Fitting a nanobody to a DUF2218 protein

How can a binder cover a patch of aromatic and aliphatic side chains while satisfying the charges and amides around it? That is the problem posed by this largely helical site on the DUF2218 domain-containing protein of Thiopseudomonas alkaliphila. All structures and binding effects described here are computed, and none has been measured.

Target sequence: MQQLIGQVTTENPQRLAKRLAKHWAHKFPVTEDEQQISIELTDFGRCVMCYQANGLLLQLSASAEQLAQLKQVVVDHLLRMASKETLEFSWQTAE

Starting nanobody: EVQLLESGGGEVQPGGSLRLSCAASGFTVSDYFISWYRQAPGKQREWVSHIETDGSTGYAESVKGRFTISRDNAKNTLYLQMSSLRAEDTAVYYCARLREDDGDLSRVWGQGTLVTVKP

Predicted complex (target, then binder):
Amino acid sequence: MQQLIGQVTTENPQRLAKRLAKHWAHKFPVTEDEQQISIELTDFGRCVMCYQANGLLLQLSASAEQLAQLKQVVVDHLLRMASKETLEFSWQTAE
Amino acid sequence: EVQLLESGGGEVQPGGSLRLSCAASGFTVSDYFISWYRQAPGKQREWVSHIETDGSTGYAESVKGRFTISRDNAKNTLYLQMSSLRAEDTAVYYCARLREDDGDLSRVWGQGTLVTVKP
């Protein structure tokens, strides 16, 4: 298992994260508290969205073979959940 | 309806080259993360390569430097250029996209194209 850490800038981080969680909740276990939402994406890995003042800290965990697809899946879905808001993503470089 | 159709497989000698095509219909290839997979007889399907919406690419370690994924948006088609082929590259090759509807993350697969590397 490897981890990829990123951030997304959004005007309403809780709303964005909860929309994504609701979208996947019928298929995947979702855990949430006041600080974060965690989604277990069976066959892919785990997506944790931690609330920050102006966005979300994204913690993605998957096998080395699947991490790039998990990242793209999460990015694509967050873009869809944001509707017309422009999201900006930044990612830590894997070593 | 979303469909993927692979072609370009065949027999080749070790060290040879082939270019596989994946013709897409029902969606625009540049809007999706699309992957190549392969399945050798008696083995599980394994990831080979992918291309992201922004054009970024990734490769399995076993094919790095030998395979190149690309796309032609005017033809709505992906390609996998394979070179320096080895016997272990013998497999049915598939392109795949996630369904991504209703929270469904299962894959849409093509029918596959057979690549045989014979000594």

Residues are numbered sequentially along each chain, without an antibody numbering scheme. Each variant makes one edit to the template, the best nanobody so far, and is compared with it.

1. What does Asp102Glu do in the binder's CDR3 loop? Computed binding stays about level, and the starting design remains the template. Aspartate grazes the target's His23 and Lys27, while glutamate grazes His23 and His26. Neither acid makes a substantial contact, which may be why the extra length matters little.

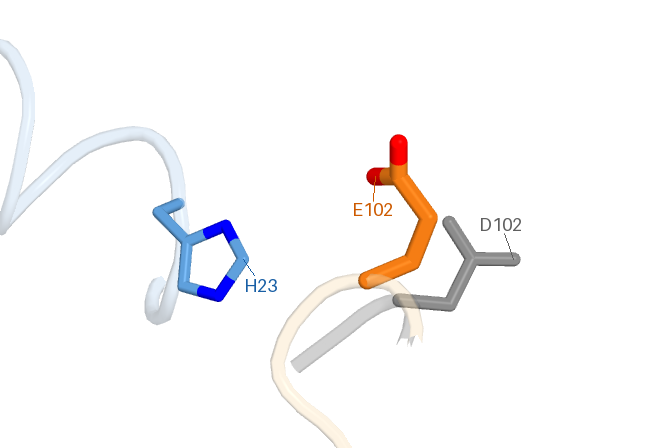
Asp102Glu beside target His23, with the old side chain gray, the new one orange and the target blue. Only one of the repeated predictions is pictured each time, with dashes for its possible hydrogen bonds; only those that persist from model to model count as bonds in the text.

2. How does Leu98Val, also in CDR3, fare? It scores far above the template and takes its place. Leucine rests against the target's Phe44, whereas valine meets Phe44, Gln69 and Val73. Elsewhere, binder Asp104 gains packing against target Lys27, and binder Arg107 gains a hydrogen bond to target Gln66. The shorter hydrophobic side chain probably lets the loop settle closer.

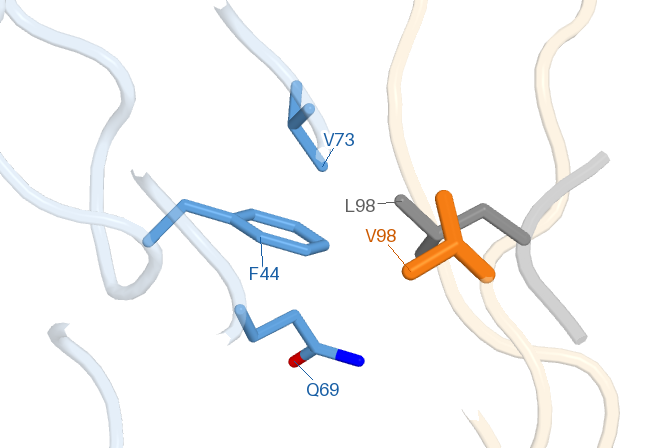
Leu98Val with target Phe44, Gln69 and Val73.

3. With Val98 in place, what follows from Asp102Leu? Computed binding goes down sharply. The aspartate has no lasting target contact, yet the leucine variant cannot be placed reliably on the target. Contacts do not explain this, though the earlier tolerance of glutamate suggests a preference for an acidic or water-friendly residue.

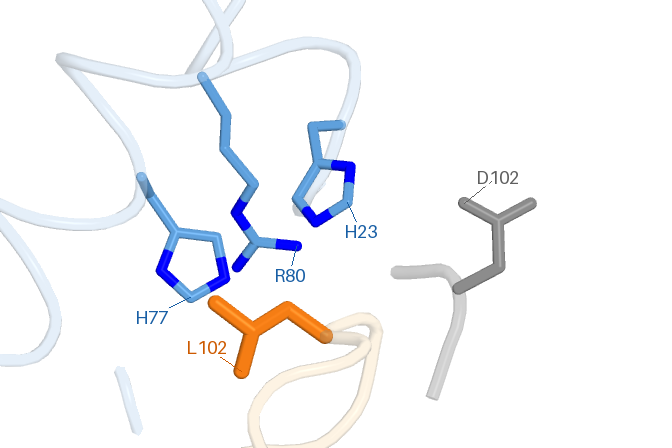
Asp102Leu overlaid on the template's pose, with target His23, His77 and Arg80.

4. What happens with Asp104Leu, further along CDR3? The variant scores far below the template. Aspartate lies against the target's Lys27 and forms a salt bridge with it, while leucine leaves the binding mode uncertain. Losing that charge pair is a plausible cause.

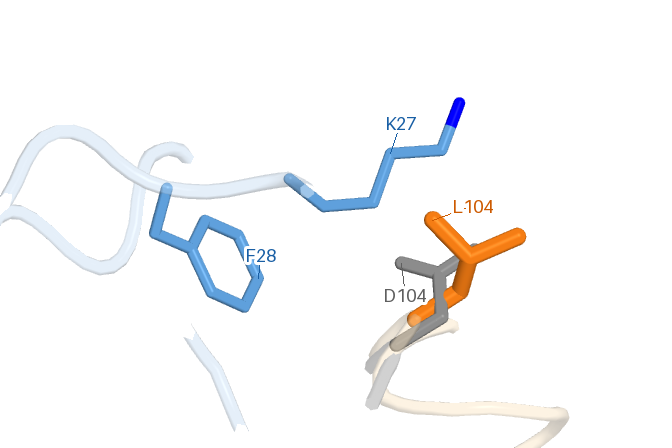
Asp104Leu with target Lys27 and Phe28.

5. Does Ser106Gly in CDR3 make a difference? Yes, computed binding goes down a long way. Serine only brushes the target's Phe44, so lost contact hardly explains why the glycine variant has no dependable pose. Glycine may make the loop too flexible to hold its neighbors in position.

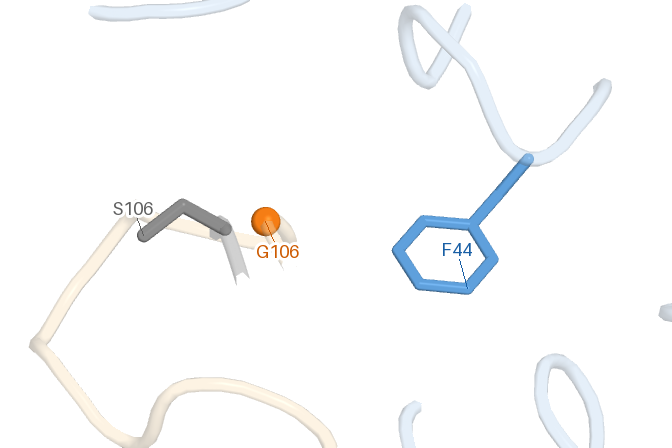
Ser106Gly with target Phe44.

6. What is the effect of Phe33Ile in CDR1? It scores far below the template. The phenylalanine ring covers Ala68, Gln69 and Gln72 on a target helix, but isoleucine yields no convincing complex. Both are hydrophobic, so shape may be responsible: isoleucine branches right beside the backbone.

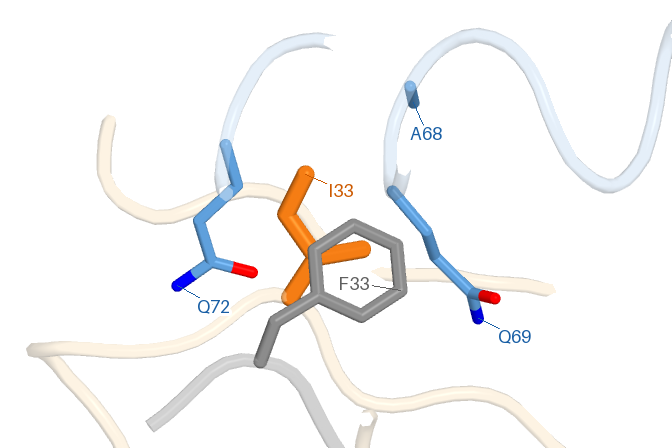
Phe33Ile with target Ala68, Gln69 and Gln72.

7. How does CDR3 respond to Gly103Phe? Computed binding goes down steeply. Glycine skims the target's His23, Trp24, Lys27 and Phe28, and with phenylalanine the nanobody's placement becomes uncertain. Although those neighbors include aromatic rings, the loop may pass too close to admit another.

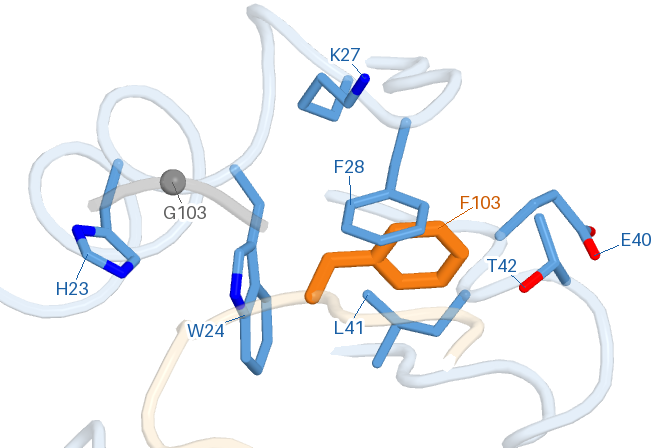
Gly103Phe overlaid on the template's pose, with target residues including His23, Trp24, Lys27 and Phe28.

8. Where does Glu100Leu in CDR3 leave the design? It scores far below the template. Glutamate lies against the target's His77 and makes a salt bridge with Arg80, whereas leucine gives no trustworthy pose. A hydrocarbon side chain apparently cannot make up for the missing charge partner.

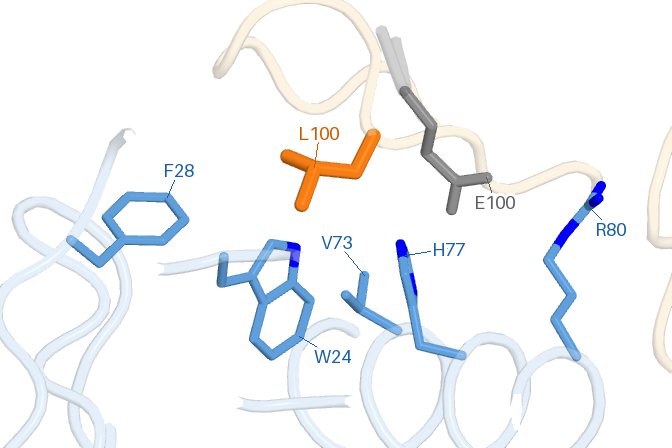
Glu100Leu with target Trp24, Phe28, Val73, His77 and Arg80.

9. Back in CDR1, what comes of Phe33Ser? Computed binding goes down by a wide margin. Serine keeps contact with the target's Ala68 and Gln72 and adds a backbone hydrogen bond to Gln72, but loses Gln69. Binder Asp31 also gains a backbone hydrogen bond to Gln72, and binder His50 and Glu52 now meet Ala68. These additions seem a poor exchange for a large nonpolar side chain.

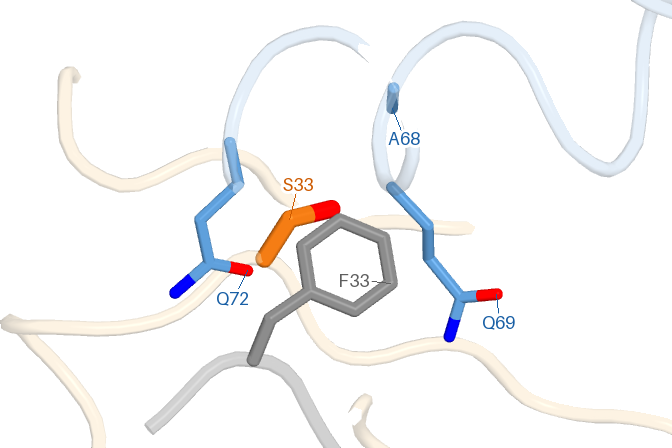
Phe33Ser with target Ala68, Gln69 and Gln72.

10. What about Gly103His in CDR3? This variant scores far below the template. Glycine's light contacts with the target's His23, Trp24, Lys27 and Phe28 give way to an ill-defined complex. A smaller, more polar ring shares phenylalanine's outcome, which is consistent with a shortage of room.

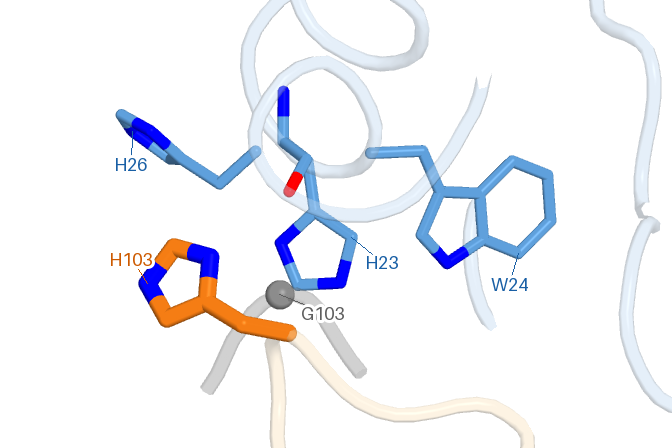
Gly103His with target His23, Trp24 and His26.

11. What does Arg107Met do near the end of CDR3? Computed binding goes down. Arginine forms a salt bridge with the target's Asp43, leans on Phe44 and hydrogen-bonds to Gln66 and Gln69. Methionine retains only Phe44. The nanobody shifts, and its Glu100 gains packing with target His23 and a hydrogen bond to Trp24, apparently too little to offset the lost polar links.

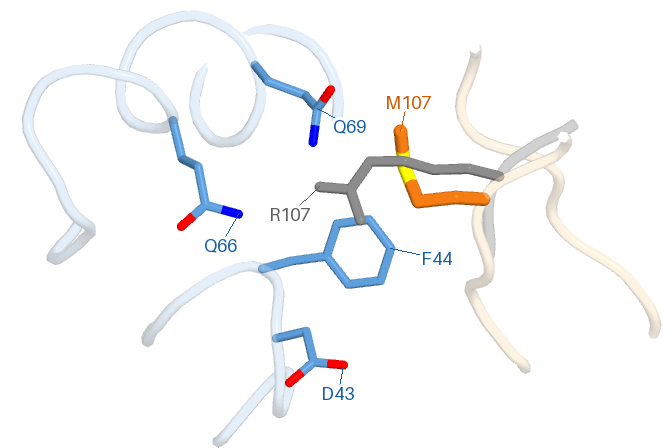
Arg107Met with target Asp43, Phe44, Gln66 and Gln69.

12. How does Gly103Gln compare? It scores far below the template. Where glycine sits lightly by the target's His23, Trp24, Lys27 and Phe28, even flexible glutamine finds no reliable fit. Taken with phenylalanine and histidine, this suggests tight space or a backbone turn that suits glycine.

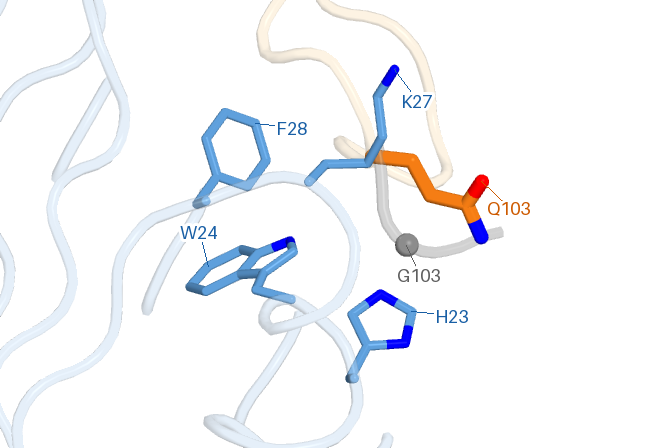
Gly103Gln overlaid on the template's pose, with target His23, Trp24, Lys27 and Phe28.

13. What results from Leu105Gln in CDR3? Computed binding goes down heavily. Leucine nestles among the target's Trp24, Phe28, Leu41, Phe44 and Val73, and glutamine leaves the pose unresolved. Burying an amide there would probably cost hydrogen bonds to water with little in return.

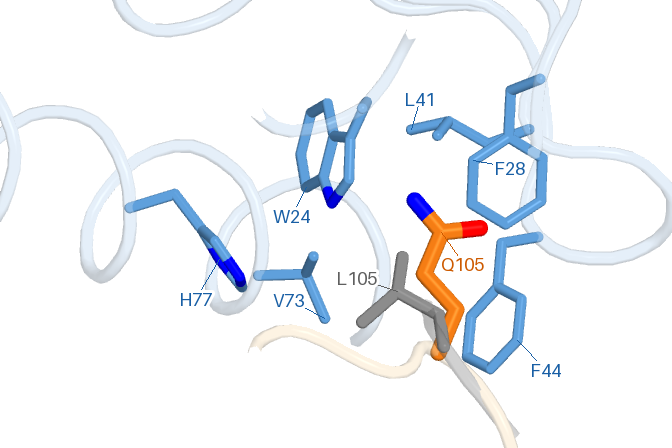
Leu105Gln overlaid on the template's pose, with target Trp24, Phe28, Leu41, Phe44, Val73 and His77.

14. Does Thr53Ser in CDR2 change the picture? It scores about even with the template and is not kept. Threonine has only a glancing contact with the target's Gln72, and serine has no steady partner. Binder Arg107 also loses its hydrogen bond to target Gln69, suggesting that neither contact is essential.

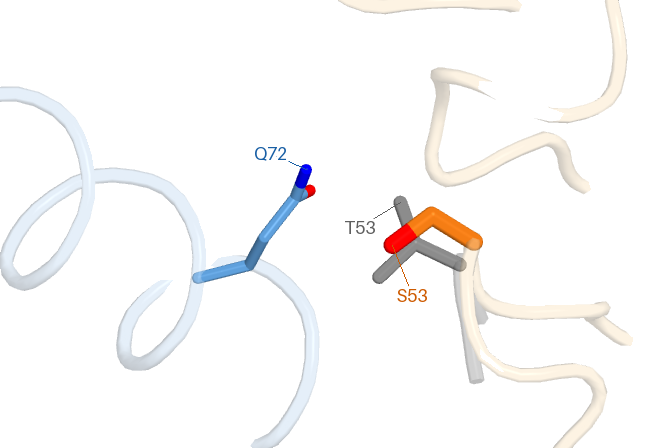
Thr53Ser with target Gln72.

15. How does Arg107Val in CDR3 turn out? It scores far below the template. Arginine engages the target's Asp43, Phe44, Gln66 and Gln69, while valine produces no credible placement. Like methionine, valine lacks the charge and hydrogen-bond donors, and its shorter reach may explain the larger drop.

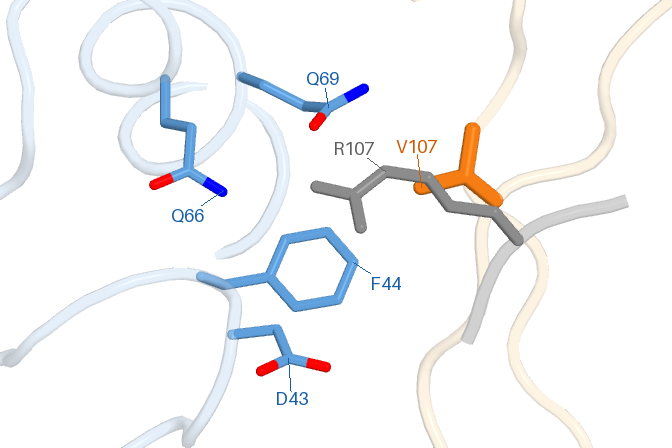
Arg107Val with target Asp43, Phe44, Gln66 and Gln69.

16. What happens with Phe33Leu in CDR1? Computed binding goes up, and this variant becomes the template. Leucine keeps the packing against the target's Ala68 and Gln69 but gives up Gln72, and binder Arg107 loses its hydrogen bond to Gln69. Those changes do not explain the gain. Leucine may fit the helix more comfortably than the ring, supplying the nonpolar bulk that serine lacks without isoleucine's branch near the backbone.

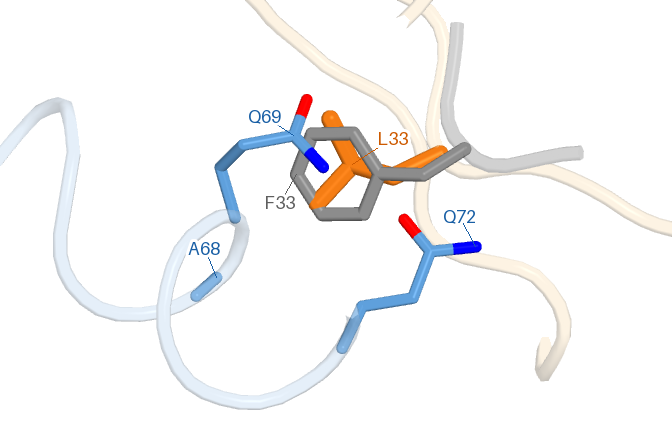
Phe33Leu with target Ala68, Gln69 and Gln72.

The best design overall carries Phe33Leu + Leu98Val. It scores far above the starting nanobody, and its interface is predicted with moderate confidence.

Final nanobody: EVQLLESGGGEVQPGGSLRLSCAASGFTVSDYLISWYRQAPGKQREWVSHIETDGSTGYAESVKGRFTISRDNAKNTLYLQMSSLRAEDTAVYYCARVREDDGDLSRVWGQGTLVTVKP

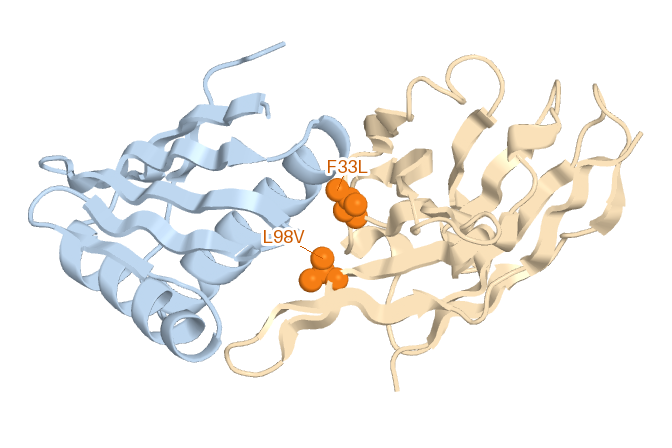
The final complex, with the target pale blue, the binder pale orange and the Phe33Leu + Leu98Val side chains as orange spheres.

What does this target want from a binder? The predictions favor a closely fitted hydrophobic center. Binder Val98 and Leu105 share the target's Phe44 and Val73, with Leu105 also reaching Phe28, while binder Leu33 covers target Ala68 and Gln69.

Around that center, they favor charged side chains. Binder Glu100 pairs with target Arg80, binder Asp104 lies against target Lys27, and binder Arg107 rests on target Phe44 while hydrogen-bonding to Gln66. The binder's Tyr37, Trp47 and Glu52 also meet target Gln66, Glu65 and Ala68 respectively, though no variant tests them.

The predictions also favor keeping the binder's Gly103, Ser106 and an acid at 102, despite their scant contacts. They argue against a polar residue at 105, nonpolar replacements for the charges at 100, 102, 104 and 107, and a small polar or beta-branched side chain at 33.